The target is the cell division protein ZapA from Cytophagales; the sequence used may cover just one domain of it. The binding site spans two helical stretches and the loop between them, with a mix of charged and hydrophobic side chains.

Target sequence: MEELPIRVKIADRFYRLAVEPDSEAIVREAAKLIQEELKQYREKGLTDTQEALAMIAFDCLVTKLRGERQMQRLQQMVFDKITQLDQVITPVVTT

The binder is a 122-residue nanobody that meets this site mainly through its CDR1 and CDR3 loops.

Starting sequence: QVQLVESGGALVQPGGSLRLSCAASRFSVSRMEMRWYRQAPGKEREWVAGITAGSGETSYEDSVEGRFTISRDDARNTVYLQMNSLKPEDTAVYYCTKVIHSLKVNIPWEYWGQGTQVTVSS

Co-folded model of the target and the binder:
């Protein structure tokens, strides 16, 4: 009961997926974005679907990894600010 | 799968000429940036010449400009490198490449042929 069967089209194939209800919209959007990028690669003269999908996957993962690194930097900046505030509120005496 | 097949490499004397061919399949050479690279023994691959998608604007590495000419034949889906006034330093394996930039991160993807050997010696 926690998963919904949906069907999405990627390139020339349909795929049956079982997704959590709160993920259905994102999963459908991802399939639509892949189809849009495949069309754009074809318009640039690339007719090999496997190569186009490889390029889409690579770009997606590069973007994800860059986002993860930026999130780690932001988390460190927040941690540093919390530590700075702790030094003002509860001073540390060391020997 | 995309294929690039180079041919025309040979042994020639200094001052000689050769024309290299690069037959492409599964894409149109007129719709992609095409390049020639070369790799001499013990050296890194280096760019030699390029031709742009569509308009066909050509560009060359300084040491070959005026001696080499890149061209394409859209009907035969083939790219050429005409090499004149060959010198011993032109000895290398020559590679034809297709270049396409990815849509989101704009990273160039280069597809390479197997190469064709050009040897210039007296």
């Amino acid at each position: 009961m926690e998963e919904l069967p949906i069907r999405v089209k990627i390139a020339d194939r349909f795929y049956r997926l079982a997704v959590e209800p709160d993920s259905e919209a994102i999963v459908r959007e991802a399939a639509k974005l892949i189809q849009e990028e495949l069309k754009q690669y074809r318009e640039k003269g690339l007719t090999d679907t496997q190569e186009a999908l490889a390029m889409i996957a690579f770009d997606c993962l590069v973007t994800k990894l860059r986002g993860e690194r930026q999130m780690q930097r932001l988390q460190q900046m927040v941690f540093d600010k919390i530590t700075q505030l702790d030094q003002v509120i509860t001073p540390v005496v060391t020997t | 799968q995309v294929q690039l097949v180079e041919s025309g490499g040979a042994l020639v004397q200094p001052g000689g000429s050769l024309r290299l061919s690069c037959a492409a399949s599964r894409f149109s050479v007129s719709r992609m940036e095409m390049r020639w690279y070369r790799q001499a023994p013990g050296k890194e691959r280096e760019w030699v010449a390029g031709i742009t998608a569509g308009s066909g604007e050509t560009s060359y590495e300084d040491s070959v400009e005026g001696r080499f000419t890149i061209s394409r034949d859209d009907a035969r889906n083939t790219v050429y490198l005409q090499m004149n006034s060959l010198k011993p330093e032109d000895t290398a394996v020559y590679y034809c490449t297709k270049v396409i930039h990815s849509l989101k991160v704009n990273i160039p993807w280069e597809y390479w042929g197997q190469g064709t050997q050009v040897t210039v010696s007296s």

All structures and binding effects described here come from computation, and none has been measured. Numbering runs sequentially along each chain, with no antibody scheme. Each step makes replacements in the template, meaning the best design so far.

## Step 1: His101Trp/Leu103Met

In CDR3, His101 only grazes the target, while Leu103 rests against target Glu37, Gln40, Tyr41 and Lys44. With His101Trp/Leu103Met on the binder, predicted affinity roughly matches that of the template, which is kept. Met103 reproduces the leucine's contacts and Trp101 stays peripheral, so the added bulk seems to find little use.

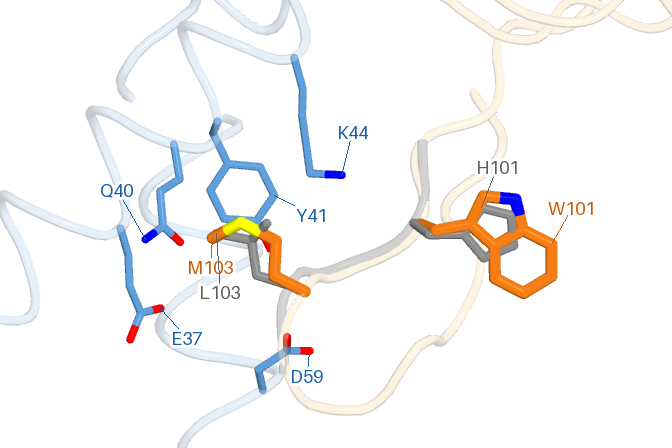
His101Trp/Leu103Met, with old side chains in gray, new ones in orange, and target Glu37, Gln40, Tyr41, Lys44 and Asp59 in blue. Here and below, any dashes link polar atoms that lie close in one sampled model; a bond that most other predictions lack is treated as absent in the text.

## Step 2: His101Asp/Leu103Ile

The same pair changes: His101, lightly touching target Tyr41, Lys44 and Met55, and Leu103, whose backbone hydrogen-bonds to target Tyr41 and Asp59. His101Asp/Leu103Ile is predicted to render the binder more potent, and the variant becomes the template. Ile103 keeps the backbone bonds and the packing, except against Glu37, while Asp101 remains marginal. A negative charge near Lys44 may help, but the contacts do not explain the gain or single out either replacement.

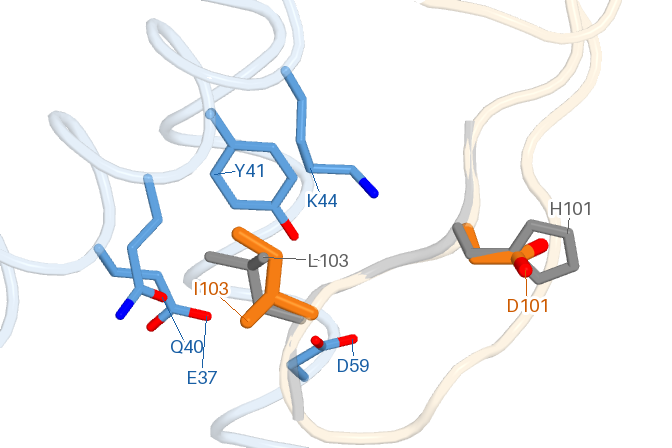
His101Asp/Leu103Ile beside target Glu37, Gln40, Tyr41, Lys44 and Asp59.

## Step 3: Arg26Thr/Arg31Phe

In CDR1, Arg26 bonds through its backbone to target Thr47 and leans on Asp48; binder Arg31 bonds to the backbone of target Glu43 and lies against Lys44 and Gly45. Carrying Arg26Thr/Arg31Phe, the binder forms a modelled interaction about as strong as the template's, so neither is adopted. The Thr47 bonds and the packing on Lys44 and Gly45 survive, suggesting that the lost Asp48 and Glu43 contacts add little.

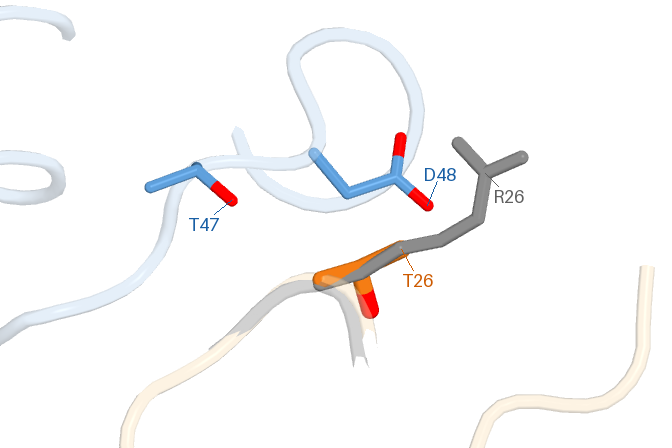
Arg26Thr beside target Thr47 and Asp48.

## Step 4: Ile100Glu

Ile100 of CDR3 nestles among target Tyr41, Lys44, Leu46 and Met55. With Ile100Glu, predicted affinity falls far below the template's. No reliable pose emerges, so the new contacts are unknown. A likely cause is the cost of burying a carboxylate in a largely hydrophobic patch.

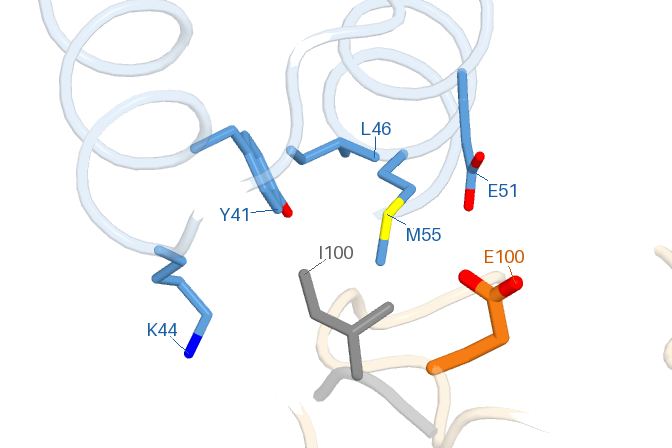
Ile100Glu laid onto the template's pose, with target Tyr41, Lys44, Leu46, Glu51 and Met55.

## Step 5: Ser102Ile

Ser102 of CDR3 hydrogen-bonds to target Asp59. Ser102Ile renders the binder much less potent in the prediction. The variant cannot be placed on the target with confidence. Isoleucine has no hydroxyl to offer the aspartate, and its branched side chain may also crowd the loop.

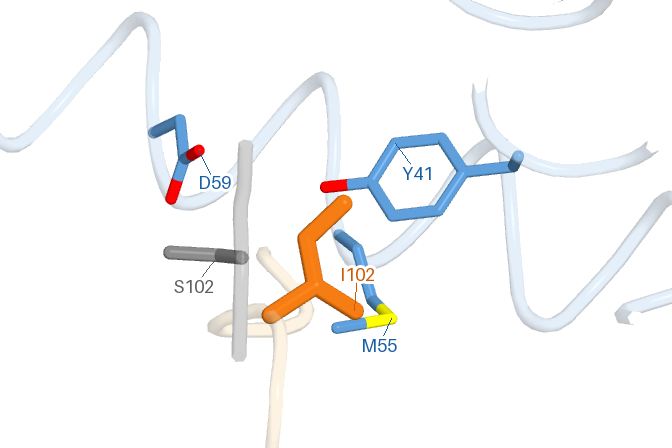
Ser102Ile laid onto the template's pose, with target Tyr41, Met55 and Asp59.

## Step 6: Ser102Leu

Leucine now replaces the serine that bonds to target Asp59. Carrying Ser102Leu, the binder is expected to interact more weakly than the template. Leu102 lies against target Met55, Phe58 and Asp59 without the hydrogen bond. Other contacts shift: binder Lys104 gains a salt bridge to target Glu37, while binder Ile100 leaves target Leu46. The new contacts apparently fail to repay the lost bond and the disturbed packing.

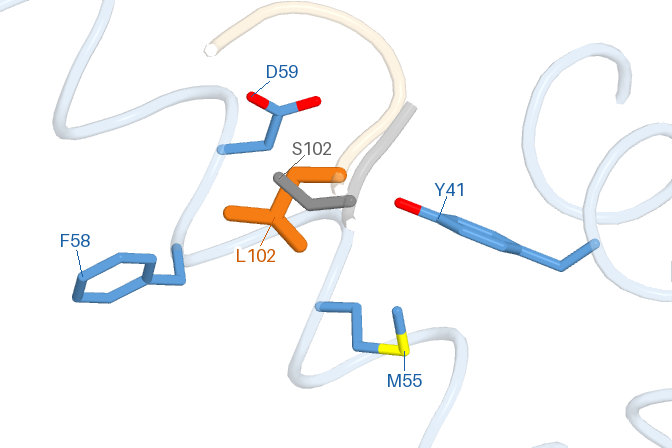
Ser102Leu with target Tyr41, Met55, Phe58 and Asp59.

## Step 7: Ile103Thr

Binder Ile103 sits against target Gln40, Tyr41 and Lys44. With Ile103Thr, computed affinity decreases relative to the template. Thr103 keeps the backbone bonds and adds a hydrogen bond to target Glu37, but no longer packs against Gln40 or Lys44. Covering these residues with a larger nonpolar side chain seems worth more than the extra polar contact.

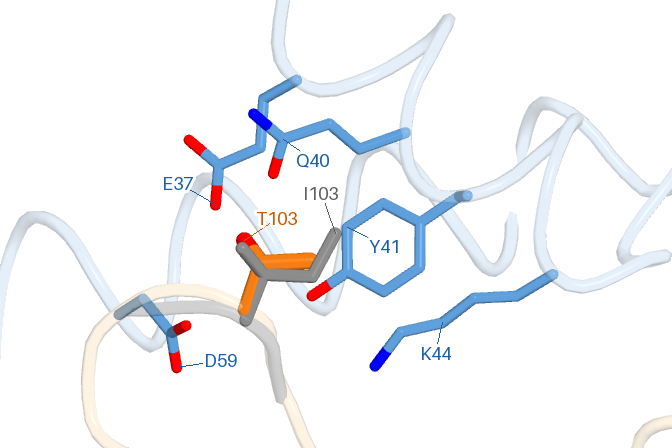
Ile103Thr with target Glu37, Gln40, Tyr41, Lys44 and Asp59.

## Step 8: Asp101Leu

Binder Asp101 makes only glancing contact with target Tyr41, Lys44 and Met55. Asp101Leu is predicted to make the binder less potent. Leu101 is just as peripheral, yet binder Ile100 loses target Leu46, and binder Val105 loses its backbone bond to target Asp59. The effect may be indirect, through loop shape or the loss of charge.

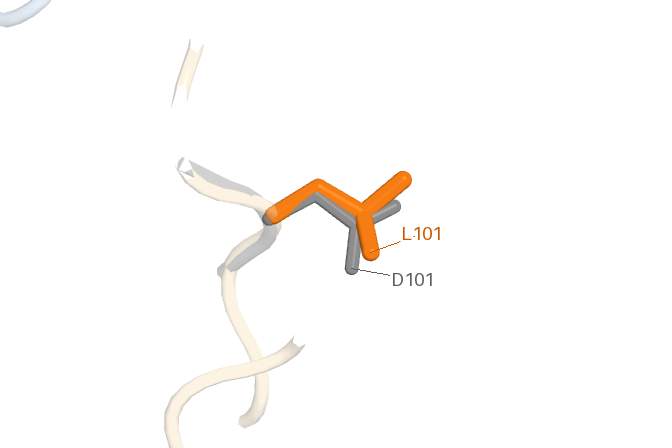
Asp101Leu, with no target residue near enough to be drawn.

## Step 9: Phe27Ile/Asp101Glu

Phe27 of CDR1 rests on target Leu46, while binder Asp101 lies at the fringe of the interface. Carrying Phe27Ile/Asp101Glu, the binder forms a predicted interaction on a par with the template's, and the template stands. Both new residues merely brush the target. Binder Gln3 and Arg31 lose hydrogen bonds, but binder Val2, Ser28 and Met32 gain packing, which may even things out.

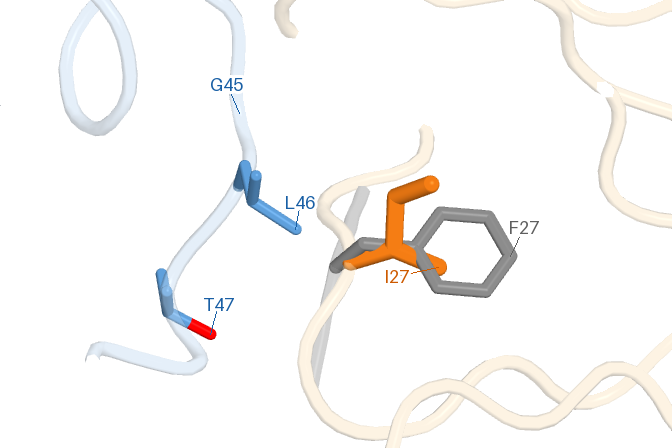
Phe27Ile beside target Gly45, Leu46 and Thr47.

## Step 10: Met32His/Lys98Tyr

Met32 of CDR1 touches target Leu46, and Lys98 of CDR3 forms a salt bridge with target Glu51. With Met32His/Lys98Tyr, modelled affinity is lower than the template's. His32 only skims target Lys44, and Tyr98 finds no lasting partner, although binder Tyr111 picks up Glu51. The lost charge pair and the lost packing are both plausible causes, and this step cannot separate them.

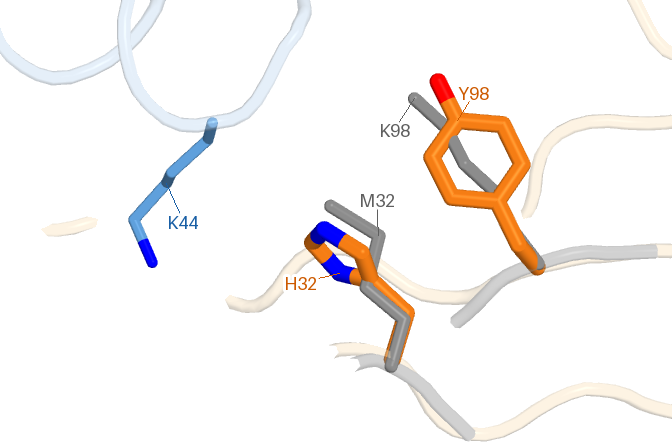
Met32His/Lys98Tyr near target Lys44, with the old binder laid onto the new pose.

## Step 11: Phe27Ser/Ser102His

Binder Phe27 covers target Leu46, and binder Ser102 bonds to target Asp59. Phe27Ser/Ser102His renders the binder far less potent, as computed. Ser27 hardly reaches the target, His102 presses on target Met55, Phe58 and Asp59 without the serine's bond, and binder Lys98 loses its salt bridge. This fits the earlier results at position 102, though removing the phenyl ring may contribute.

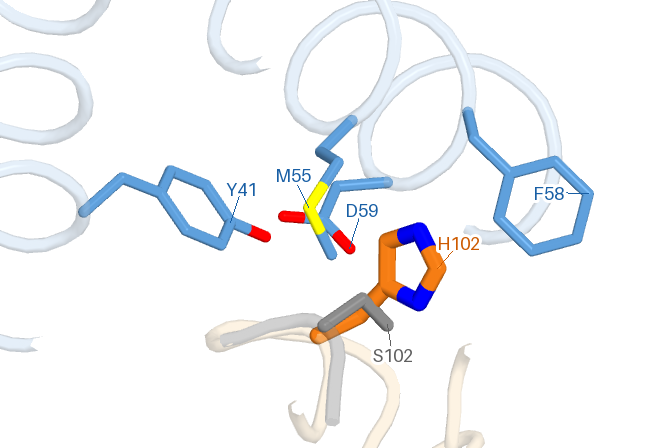
Ser102His with target Tyr41, Met55, Phe58 and Asp59.

## Step 12: Ile100Ala

This replacement shortens the side chain lodged among target Tyr41, Lys44, Leu46 and Met55. Carrying Ile100Ala, the binder has a much weaker predicted interaction than the template. Ala100 retains just a faint contact with Met55, and binder Val105 loses its backbone bond to target Asp59. Since no charge is introduced, the result suggests that filling this patch matters in itself.

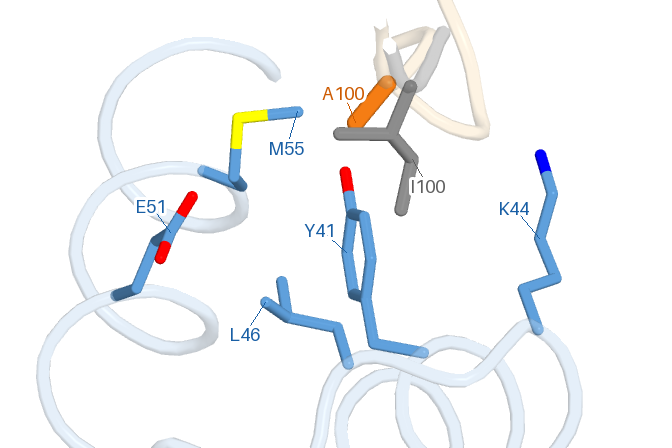
Ile100Ala with target Tyr41, Lys44, Leu46, Glu51 and Met55.

## Step 13: Arg31Asn

Binder Arg31 bonds to the backbone of target Glu43 and lies along Lys44 and Gly45. With Arg31Asn, predicted affinity is about level with the template's, and the arginine stays. Asn31 keeps only the Lys44 contact. As in step 3, the Glu43 bond looks dispensable, perhaps because water can take its place.

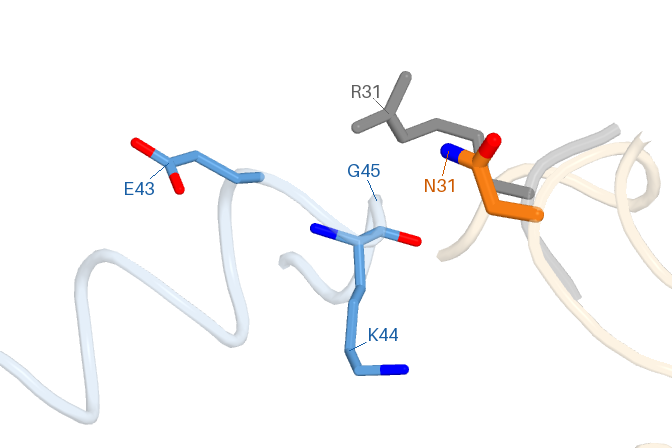
Arg31Asn beside target Glu43, Lys44 and Gly45.

## Step 14: Val105Thr

Val105 of CDR3 touches target Asp59 and Val62 and bonds to Asp59 through its backbone. Val105Thr is predicted to render the binder more potent, and it joins the template. Thr105 preserves those contacts and adds a side-chain hydrogen bond to Asp59; binder Met32 also gains contact with target Gly45. Threonine has nearly the shape of valine, so it probably supplies a donor to the carboxylate without upsetting the fit.

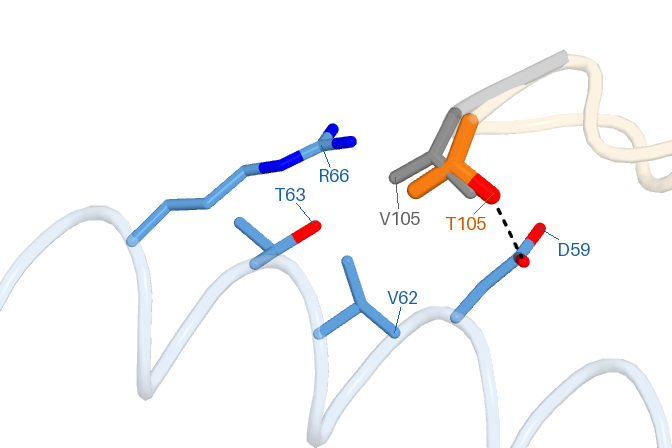
Val105Thr with target Asp59, Val62, Thr63 and Arg66.

## Step 15: Asp101Glu/Ser102Pro

Binder Asp101 grazes target Tyr41 and Lys44, and its neighbour Ser102 bonds to target Asp59. Carrying Asp101Glu/Ser102Pro, the binder forms a far weaker modelled interaction than the template. Glu101 stays marginal, Pro102 trades the bond for contact with target Met55 and Phe58, and binder Ile103 and Lys104 lose some packing. Proline, which lacks a donor and restricts the backbone, is the likelier cause, since Glu101 is tolerated in step 9, but it is not tested alone.

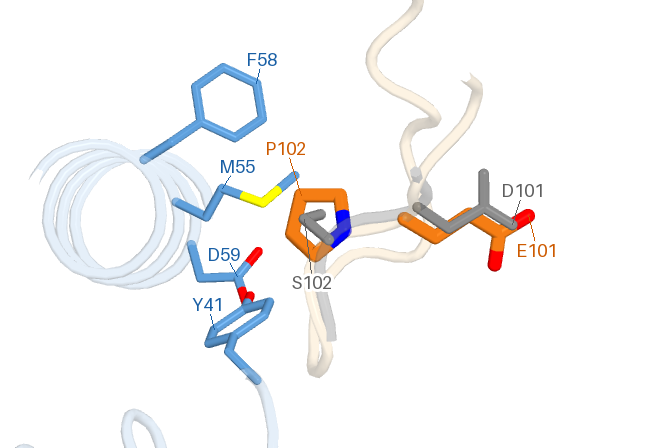
Asp101Glu/Ser102Pro with target Tyr41, Met55, Phe58 and Asp59.

## Step 16: Arg26Gln/Ser28Val

In this template, binder Arg26 makes backbone bonds to target Thr47 and Asp48 and a salt bridge to Asp48, while binder Ser28 pairs its backbone with target Gly45. With Arg26Gln/Ser28Val, expected affinity is essentially unchanged, and the template is retained. The salt bridge goes, Val28 adds packing on Gly45, and the backbone bonds persist. This stretch appears to hold the target loop mostly by its main chain.

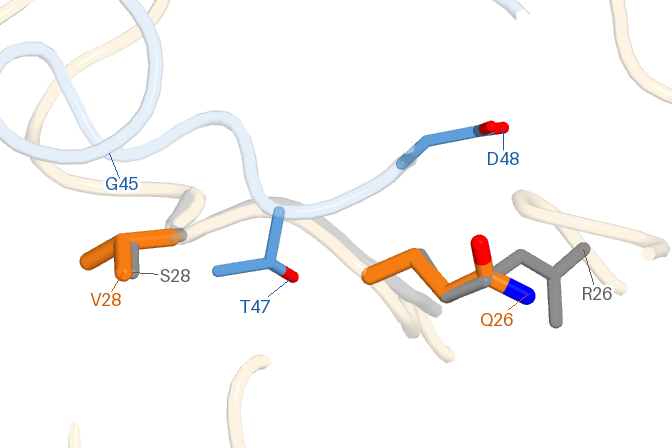
Arg26Gln/Ser28Val beside target Gly45, Thr47 and Asp48.

## Step 17: Met32Phe/Trp109Leu

Binder Met32 meets target Gly45 and Leu46, and Trp109 of CDR3 spreads over target Ala54, Met55 and Phe58. Met32Phe/Trp109Leu leaves the binder much less potent in the prediction. Phe32 keeps the methionine's partners, Leu109 no longer reaches Ala54, and binder Arg26 loses its backbone bonds to the target loop. Leucine may cover too little of the helix, or phenylalanine may displace CDR1; both could contribute.

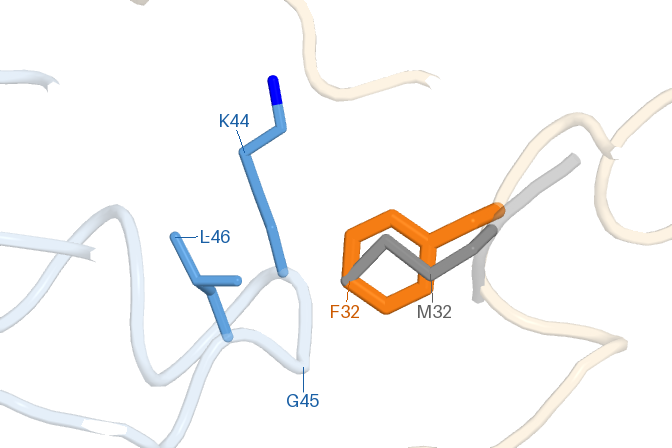
Met32Phe beside target Lys44, Gly45 and Leu46.

## Step 18: Ile100Tyr/Thr105Arg

Binder Ile100 fills the patch around target Tyr41, Leu46 and Met55, while binder Thr105 bonds to target Asp59 and touches Val62. Carrying Ile100Tyr/Thr105Arg, the binder is predicted to interact far more weakly than the template. There is no trustworthy pose from which to read contacts. Both replacements add bulk where the fit seems close, so either could prevent CDR3 from seating.

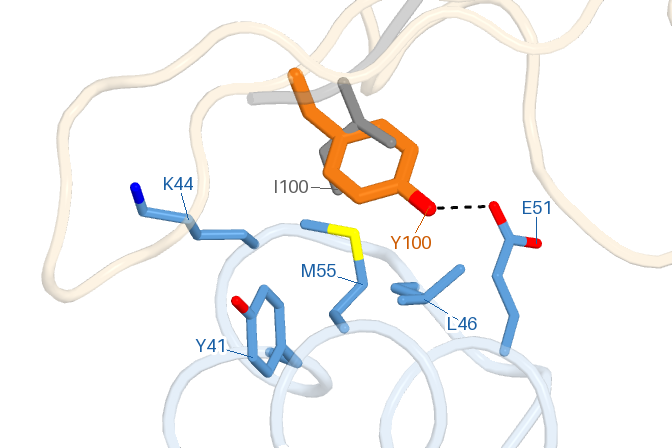
Ile100Tyr with target Tyr41, Lys44, Leu46, Glu51 and Met55.

## The resulting design

The best design is the template from step 14, carrying His101Asp/Leu103Ile/Val105Thr. Its predicted binding is far better than that of the starting design, and its interface is modelled with moderate confidence.

Final sequence: QVQLVESGGALVQPGGSLRLSCAASRFSVSRMEMRWYRQAPGKEREWVAGITAGSGETSYEDSVEGRFTISRDDARNTVYLQMNSLKPEDTAVYYCTKVIDSIKTNIPWEYWGQGTQVTVSS

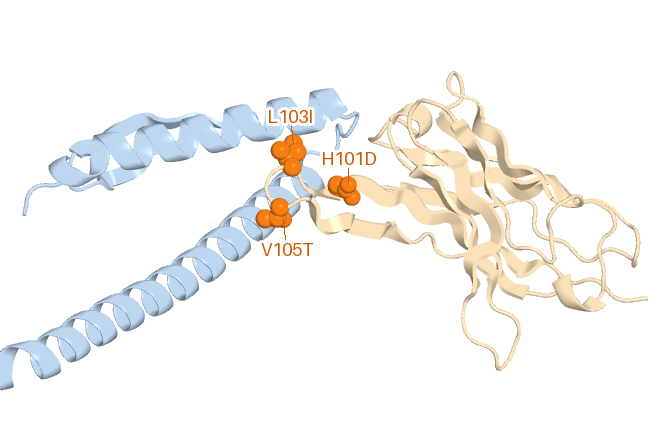
The whole final complex, with the target in pale blue, the binder in pale orange, and side chains that differ from the start as orange spheres.

## What this target wants

The predictions favor an interface carried by CDR3, which covers the target's hydrophobic surface and surrounds target Asp59 with hydrogen bonds. Binder position 100 does best with a medium-sized hydrophobic side chain, isoleucine, against target Tyr41, Leu46 and Met55. Small hydroxyl side chains suit binder positions 102 and 105, where serine and threonine both bond to Asp59. Position 103 prefers a nonpolar residue larger than threonine, and aspartate is favored over leucine at 101 despite making little contact.

Binder Lys98, paired with target Glu51, and binder Met32 and Trp109, on hydrophobic surface, look worth keeping, although the evidence comes from paired replacements. CDR1 positions 26, 28 and 31 tolerate the side chains tried, with 26 and 28 keeping their backbone bonds to the target loop.

The predictions argue against charging or shrinking binder position 100, placing bulky residues or proline at 102, and giving up packing for a hydrogen bond at 103. An added polar group fares best here when it leaves the existing fit intact.